# Side-chain preferences of a minibinder against Regulator of free ubiquitin chains 1

The starting design is a 77-residue minibinder that lies against a helical surface of Regulator of free ubiquitin chains 1 from Vanderwaltozyma polyspora.

Target sequence: MFIGMKSSSQLRQEALEYTYNANTPLKIYLKVCVSILDKAQLEFQKGDIFSAYVLYYRYADLIANKLSDHSELALVAERDQTVLHREEYYQLVKLELPAVLKIVEDLQKNIDLDYNKIQLSLSKNIAKQQKKPNHVSEPVLLPKTFNENRFNQSISFFNNMNSNITLENKMHGNNNNNTHQELLYPELPTLSNASYI

Starting design: SEREEREERRVERLLPIISAFLSLFAARVAGGDGEEDREVRALESRFSRVRSAYRSGRINYGEARKRLLAILRLLIS

Predicted complex (target, then binder):
């Protein structure tokens, strides 16, 4: 129950402000996932839904959009260590990620509801007319089917990772970001603050 | 051992996920009546027993993981 001065769109931008280093072993990121969730739960139990939302969304982004392209997932070598870490990752995607995406969706609804209440109160100036876009604060990023479409896409992508294709559009859009991201992001061994730049 | 560390990681991730999911689910069905509220309370009780058994050492990481996954599957189904 806090002043809704932030939209979920603003919080998602904060959540994406972390460094991902593709050369870091998968095992290390699996440990990072524990740390992110511990912190997210702590913030959630304290009632800081903004911080909790940021951390749950970051966890989902790391799993679905970064680790999904980790080189250790594409290895066909049959070393025991690599097999076990891939199995752990598959469990994350199959079972944990769907639950976290629902947590993210529920928190997002509450955040945007409070944000829209504040925006409505601020726009009560009668002389002000508002025939611009409909609801700017929830434009594209949250269709009603976000939970299902995003979840189904993640599952379909995961189930189809046996074929190492389908990266074309993603790499095309990420090409510029990828190059700039490597120049801007230092490699981090620890997540002392998950917000490194 | 690496196998034990993986089982611990799995449990340590499942605990906060299930806890948050149940809290949000309970809030969503609050004020309603009927089956969903009773279902949420049953899952909360089951989760609390598994968490207590794990924290007290009555069950190991592997057994805790199995029970937590069973709860999670019901939540996301």
């Amino acid at each position: 129950m806090f002043i809704g001065m932030k939209s979920s769109s603003q919080l998602r931008q904060e959540a994406l402000e972390y460094t991902y280093n593709a050369n870091t072993p998968l095992k290390i990121y699996l440990k990072v996932c524990v740390s992110i969730l511990d912190k997210a739960q702590l913030e959630f139990q304290k009632g800081d839904i903004f911080s909790a939302y940021v951390l749950y969304y970051r966890y989902a982004d790391l799993i679905a959009n970064k680790l999904s392209d980790h080189s250790e997932l594409a290895l066909v070598a049959e070393r025991d260590q690599t097999v076990l870490h891939r199995e752990e990752y598959y469990q994350l995607v199959k079972l944990e990620l769907p639950a976290v995406l629902k947590i993210v969706e529920d928190l997002q609804k509450n955040i945007d509801l409070d944000y829209n209440k504040i925006q409505l109160s601020l726009s009560k100036n009668i002389a002000k007319q508002q025939k611009k876009p409909n609801h700017v604060s929830e434009p594209v990023l949250l269709p009603k089917t976000f939970n299902e479409n995003r979840f189904n896409q993640s599952i379909s992508f995961f189930n189809n990772m046996n074929s190492n294709i389908t990266l074309e559009n993603k790499m095309h859009g990420n090409n510029n970001n990828n190059t700039h991201q490597e120049l801007l992001y230092p490699e981090l061994p620890t997540l002392s603050n998950a917000s490194y730049i | 051992s690496e196998r034990e560390e993986r089982e611990e990681r799995r449990v340590e991730r499942l605990l906060p996920i299930i806890s948050a999911f149940l809290s949000l689910f309970a809030a969503r069905v609050a004020g309603g009546d009927g089956e969903e509220d009773r279902e949420v309370r049953a899952l909360e009780s089951r989760f609390s027993r598994v968490r207590s058994a794990y924290r007290s050492g009555r069950i190991n990481y592997g057994e805790a993981r199995k029970r937590l996954l069973a709860i999670l599957r019901l939540l996301i189904s």

Binder helix 1 supplies most of the interface. Its R9 and R13 form salt bridges with target E88, and R13 also with E96. Further along, binder I17, A20, F21 and L24 cover a largely hydrophobic strip that includes target L37, F44, A99, V100 and I103. From helix 3, binder L72 and I76 rest on target L95 and A99. All structures and effects on binding here are predicted, not measured. Each mutant alters the binder and is built on, and compared with, the best design so far.

1. R9Q/L14Y/S23F is strongly disfavored by the calculation. R9Q removes the charge that pairs with target E88, while aromatic rings replace smaller side chains near target E96 and F44. The mutant cannot be placed reliably, so the loss cannot be traced to one mutation.

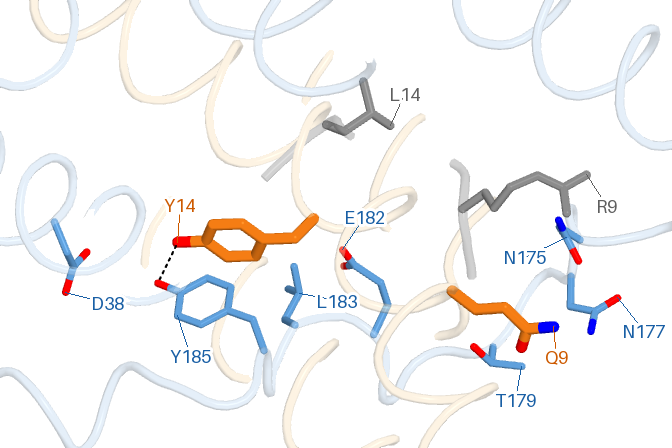
R9Q and L14Y with target D38, E182 and Y185; old side chains are gray, new ones orange and target residues blue. Each close-up shows one of several predicted models, with close polar atoms joined by dashes; the description keeps to bonds found in a majority of the models.

2. With R10K/R13V/L24R, the modelled interaction gets much weaker, and no dependable pose emerges. Binder R13 normally lies along target V34, L37 and L92 while bridging E88 and E96. Valine has neither the reach nor the charge for this, a plausible cause, although L24R also brings a charge beside target F44 and I103, and R10K alters a hydrogen-bond partner of target Q91.

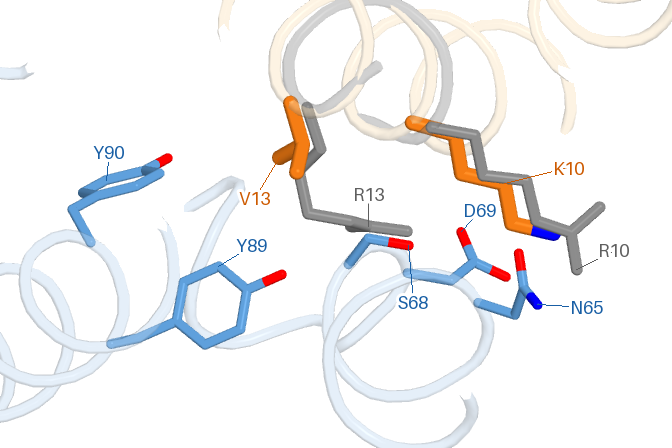
R13V and R10K with target N65, D69, Y89 and Y90.

3. The calculation also strongly disfavors E5T/P16F/L72W. Large rings replace residues that sit on target L37, Q41 and L95, while binder E5 only grazes target K27. Crowding is possible, but the pose is too uncertain to show it.

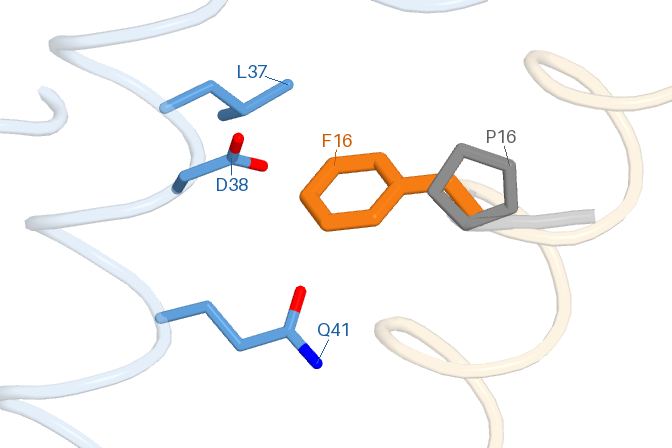
P16F with target L37, D38 and Q41.

4. F21L is favored and becomes the best design so far. Leucine keeps the contacts with target K102 and I103 but leaves A99, and the binder shifts, losing the salt bridge from its E2 to target K27. The smaller aliphatic side chain may let the helix settle more comfortably.

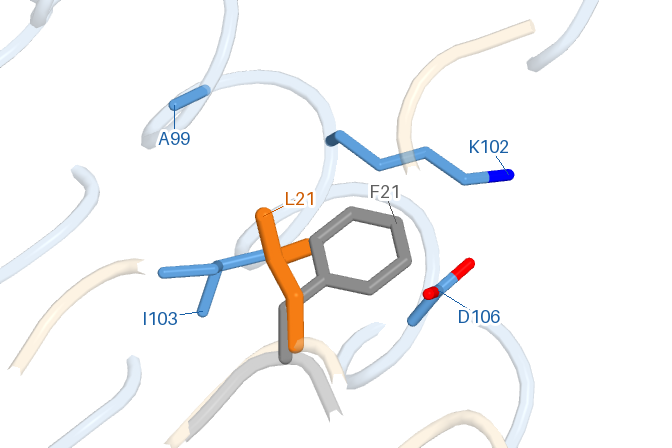
F21L with target A99, K102 and I103.

5. E12Q/A20T/R28K makes the modelled interaction stronger and is carried forward. Where alanine meets only target F44, T20 also reaches I103 and hydrogen-bonds to Y56, its methyl and hydroxyl suiting a partly polar site. In the shifted pose, binder Q12 rests on target V34, and K28 preserves the salt bridge to target D106. No single mutation can be given the credit.

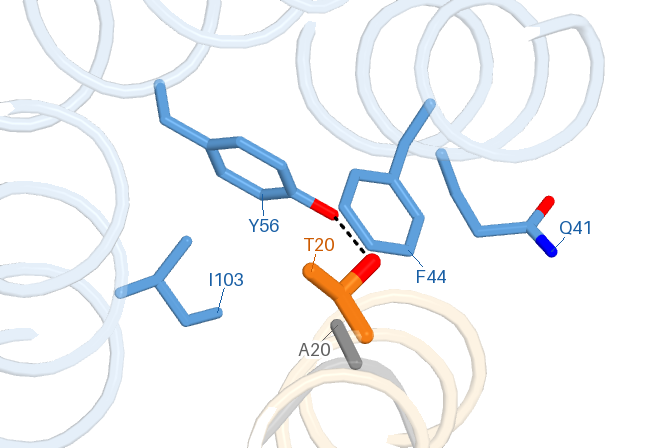
A20T with target F44, Y56 and I103.

6. R6I/S19Y/S23I leaves the modelled interaction about the same and is not kept. Binder Y19 and I23 both reach target F151 and S154, while I6 gives up the salt bridge to target E87. The broader contact brings no net predicted benefit.

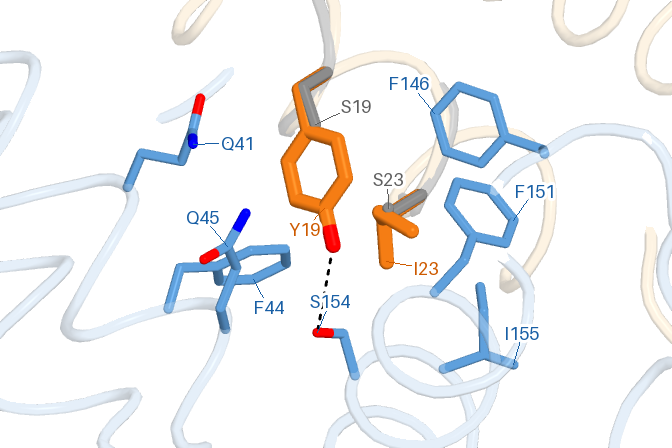
S19Y and S23I with target Q41, F44, F151 and S154.

7. I17V is neutral in the calculation, so isoleucine stays. Valine still touches target L37 and V100 and exchanges E96 for A99, suggesting that a slightly smaller hydrophobic residue suffices.

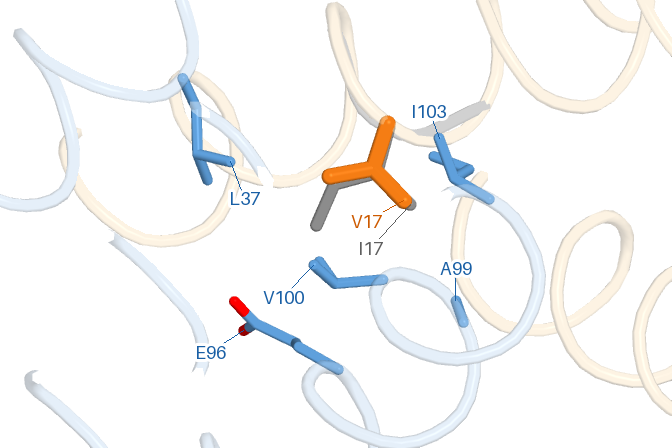
I17V with target L37, A99 and V100.

8. Q12E/S23F/I76T makes little computed difference and is set aside. Binder E12 largely withdraws from target V34, while F23 and T76 keep their predecessors' contacts with target F44 and A99. Its tolerance here makes S23F a less likely sole cause of the loss in mutant 1.

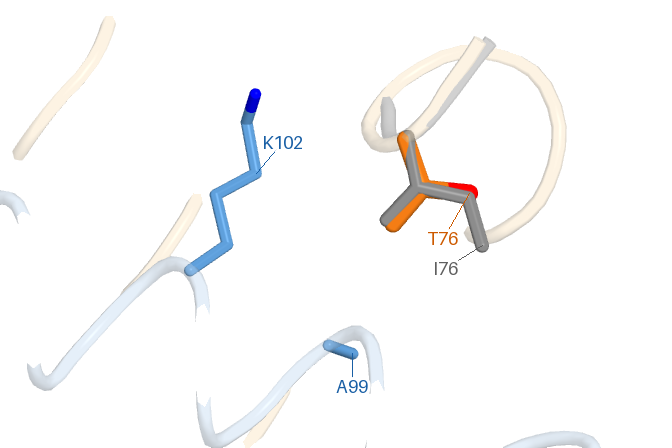
I76T with target A99 and K102.

9. S23Q/L69S/L72A is slightly favored and becomes the best design so far. Binder Q23 remains on target F44. On helix 3, S69 nearly loses target L95, and position 72 moves from target A99 to L95. Smaller side chains may ease the seating of this helix, as binder I76 now also meets target P98, but the mutations are not tested separately.

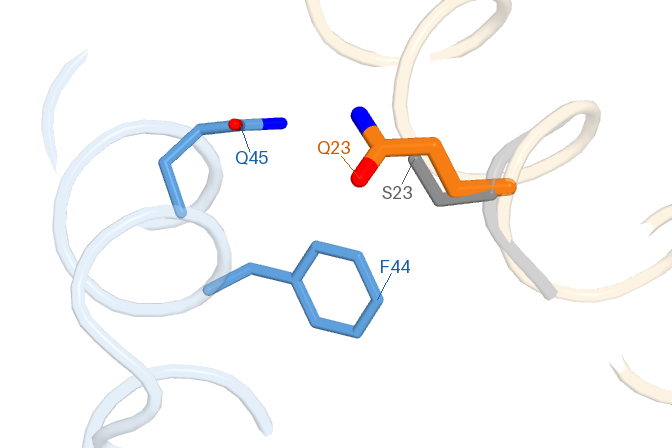
S23Q with target F44 and Q45.

10. The calculation is indifferent to S19H/Q23L/A72V, which is not retained. Histidine preserves the hydrogen bond to target Q41, leucine lies on target F44, and valine stays on target L95. Each appears to do much the same job as the residue it replaces.

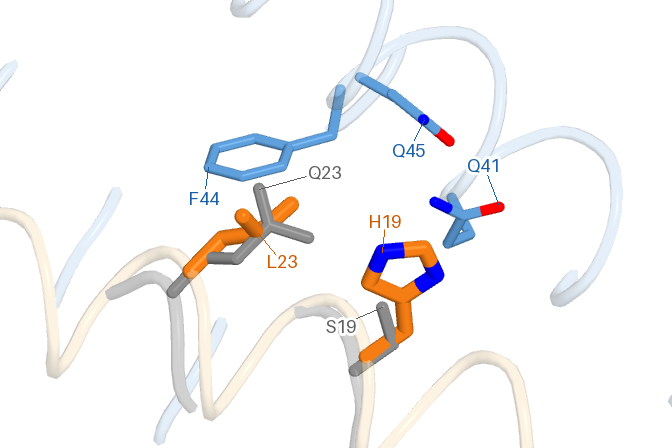
S19H and Q23L with target Q41, F44 and Q45.

11. With P16R/Q23P/L24Q, the modelled interaction is essentially unchanged, and the best design so far stands. Binder R16 gains a salt bridge to target D38, and Q24 adds hydrogen bonds to target D106 and the I103 backbone while keeping leucine's packing partners. Losses may offset these gains: binder P23 leaves target F44, and binder R6 no longer pairs with target E87.

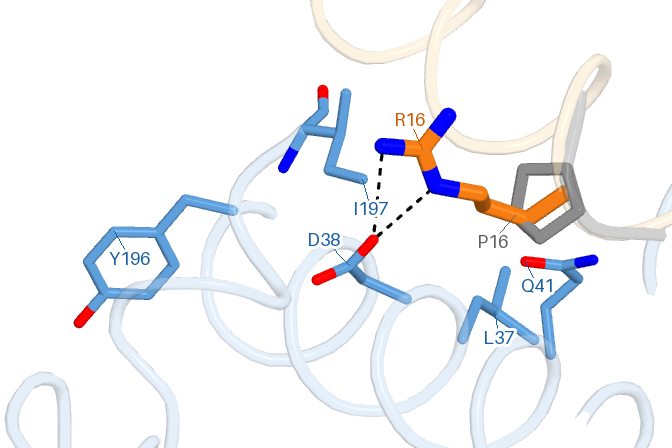
P16R with target L37, D38 and Q41.

12. T20F is disfavored by the calculation. The ring extends to target L107 but cannot supply threonine's hydrogen bond to Y56, and binder Q23 and L24 both lose target F44. The site seems to prefer a compact residue that leaves room for its neighbors.

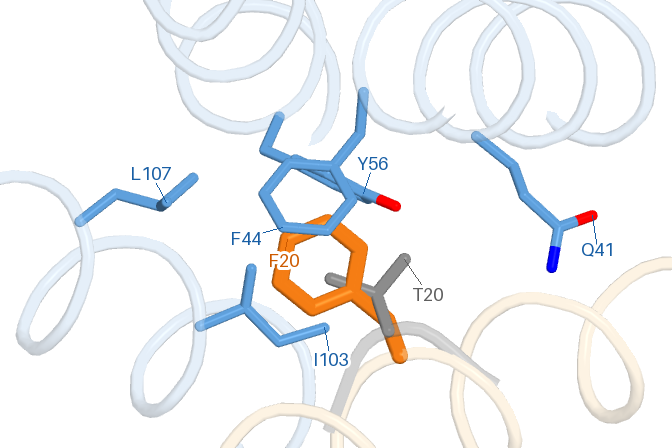
T20F with target F44, Y56, I103 and L107.

13. L14Q/P16K/I17L is neither favored nor disfavored and is not adopted. Binder position 14 stays peripheral, and K16 only brushes target Q41, losing proline's contacts with L37 and Y56. Although the pose shifts, binder L17 still covers target L37, E96 and A99, which may explain the tolerance.

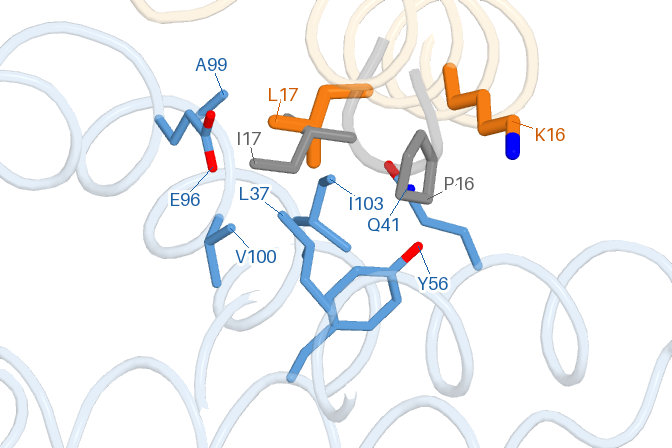
I17L and P16K with target L37, Q41, E96 and A99.

14. The modelled interaction gets weaker with I17R. Arginine gains a salt bridge to target E96 and a hydrogen bond to Q41, but loses A99 and V100 as the binder moves. These polar contacts apparently cannot replace the hydrophobic fit offered by isoleucine, valine or leucine.

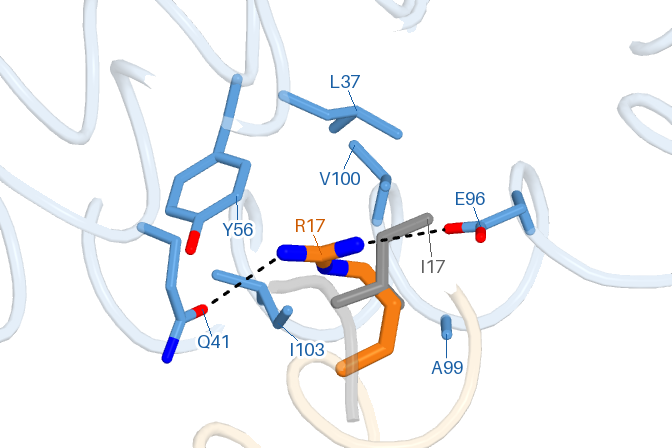
I17R with target Q41, E96, A99 and V100.

15. P16L has no clear computed effect, and proline remains. Leucine keeps target L37 and Q41 and adds D38, but the backbone hydrogen bond to target Y56 disappears. Leucine generally suits a helix better than proline does, yet no advantage shows at this interface.

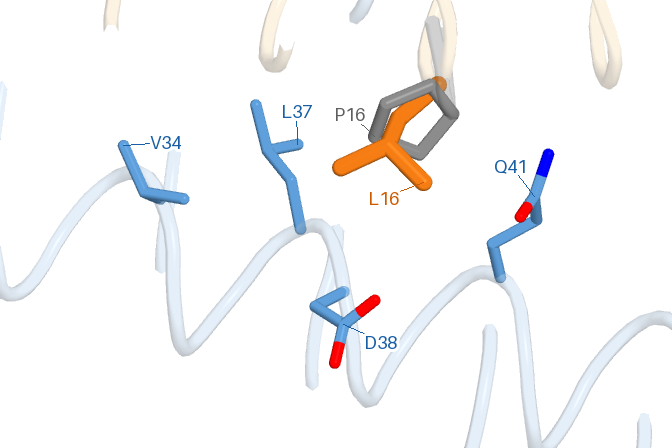
P16L with target L37, D38 and Q41.

16. E2L leaves the modelled interaction much as it was and is not kept. Leucine touches only target Q81, giving up the salt bridge to K27, the hydrogen bond to H85 and the contact with L84. These links at the end of the helix therefore seem dispensable, although new contacts elsewhere could compensate.

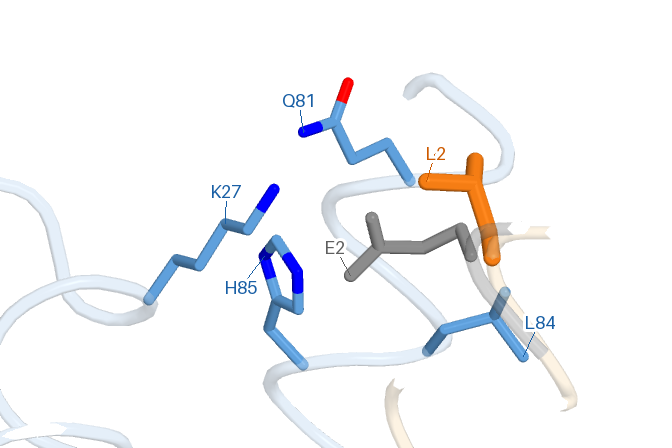
E2L with target K27, Q81, L84 and H85.

17. The calculation disfavors E2R/S19K/T20I. Binder R2 and K19 find no stable partners, whereas their predecessors engage target K27, H85 and Q41. Binder I20 still meets target F44 and I103 but lacks the hydroxyl for Y56, and the pose shifts. This echoes T20F, though the two new positive charges may share responsibility.

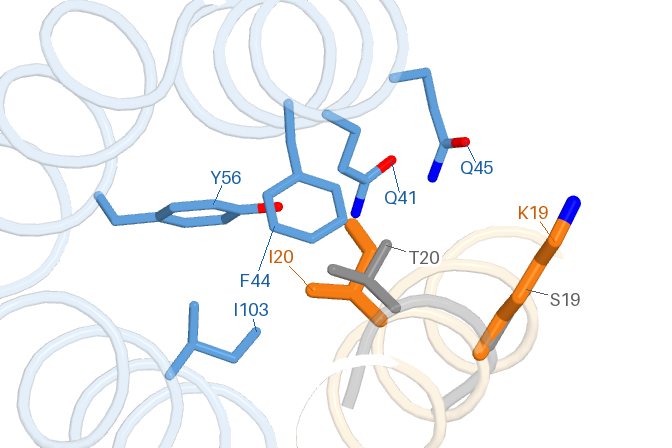
T20I and S19K with target Q41, F44, Y56 and I103.

18. R6V/F25A/I76T comes out about level in the calculation and is not retained. Binder V6 keeps only target E88, T76 keeps only target P98, and A25 loses a marginal contact with target K102. None of the three positions appears to need its larger side chain.

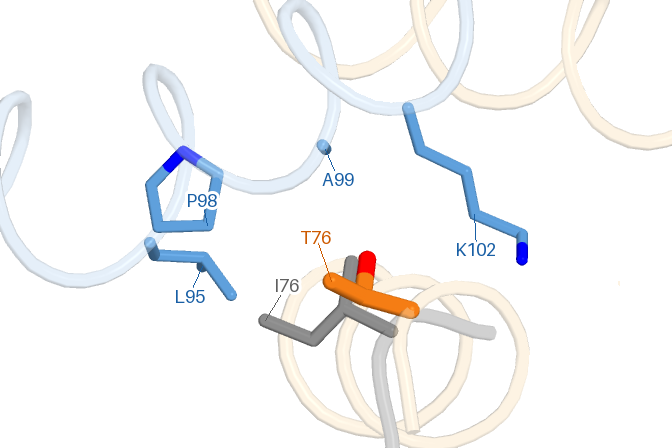
I76T with target P98, A99 and K102.

The best design overall is mutant 9, which carries E12Q/A20T/F21L/S23Q/R28K/L69S/L72A relative to the start. The calculation favors it strongly over the starting design and places its interface with confidence.

Final design: SEREEREERRVQRLLPIISTLLQLFAAKVAGGDGEEDREVRALESRFSRVRSAYRSGRINYGEARKRLSAIARLLIS

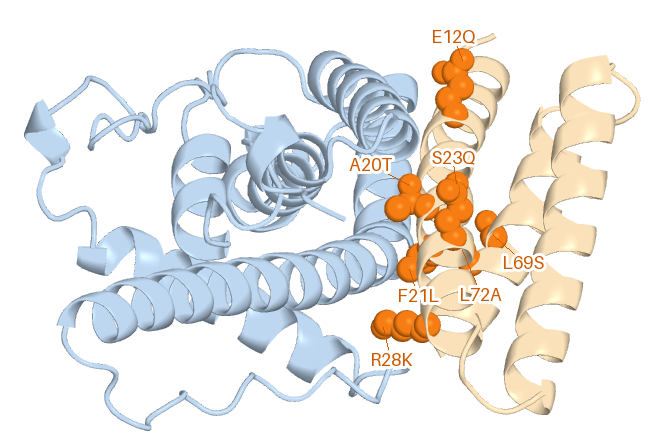
The final complex, with the target pale blue, the binder pale orange and side chains that differ from the start as orange spheres.

For this target, the predictions favor a long helix with a charged first segment followed by a mostly hydrophobic face. In the charged segment, binder R9 and R13 lie across target V34 and pair with E88, with R13 also reaching E96. Both are worth keeping, although the evidence comes from combined mutations. On the hydrophobic face, the predictions favor an aliphatic residue at binder position 17, against target L37, A99 and V100, and leucine over phenylalanine at 21, against target K102 and I103. At binder position 20 they favor threonine, which fits beside target F44 and hydrogen-bonds to Y56. Binder position 24 covers target F44 and I103 with either leucine or glutamine, and small residues at 69 and 72 accompany a slight predicted gain.

Binder positions 2, 6, 16, 19, 23 and 76 accept varied side chains with little computed effect. The predictions argue against arginine at 17 and phenylalanine at 20 and, less certainly, against isoleucine at 20, arginine at 24 and large rings at 16 and 72 together. They favor preserving the fit at 17, 20 and 21 over adding salt bridges or peripheral contacts.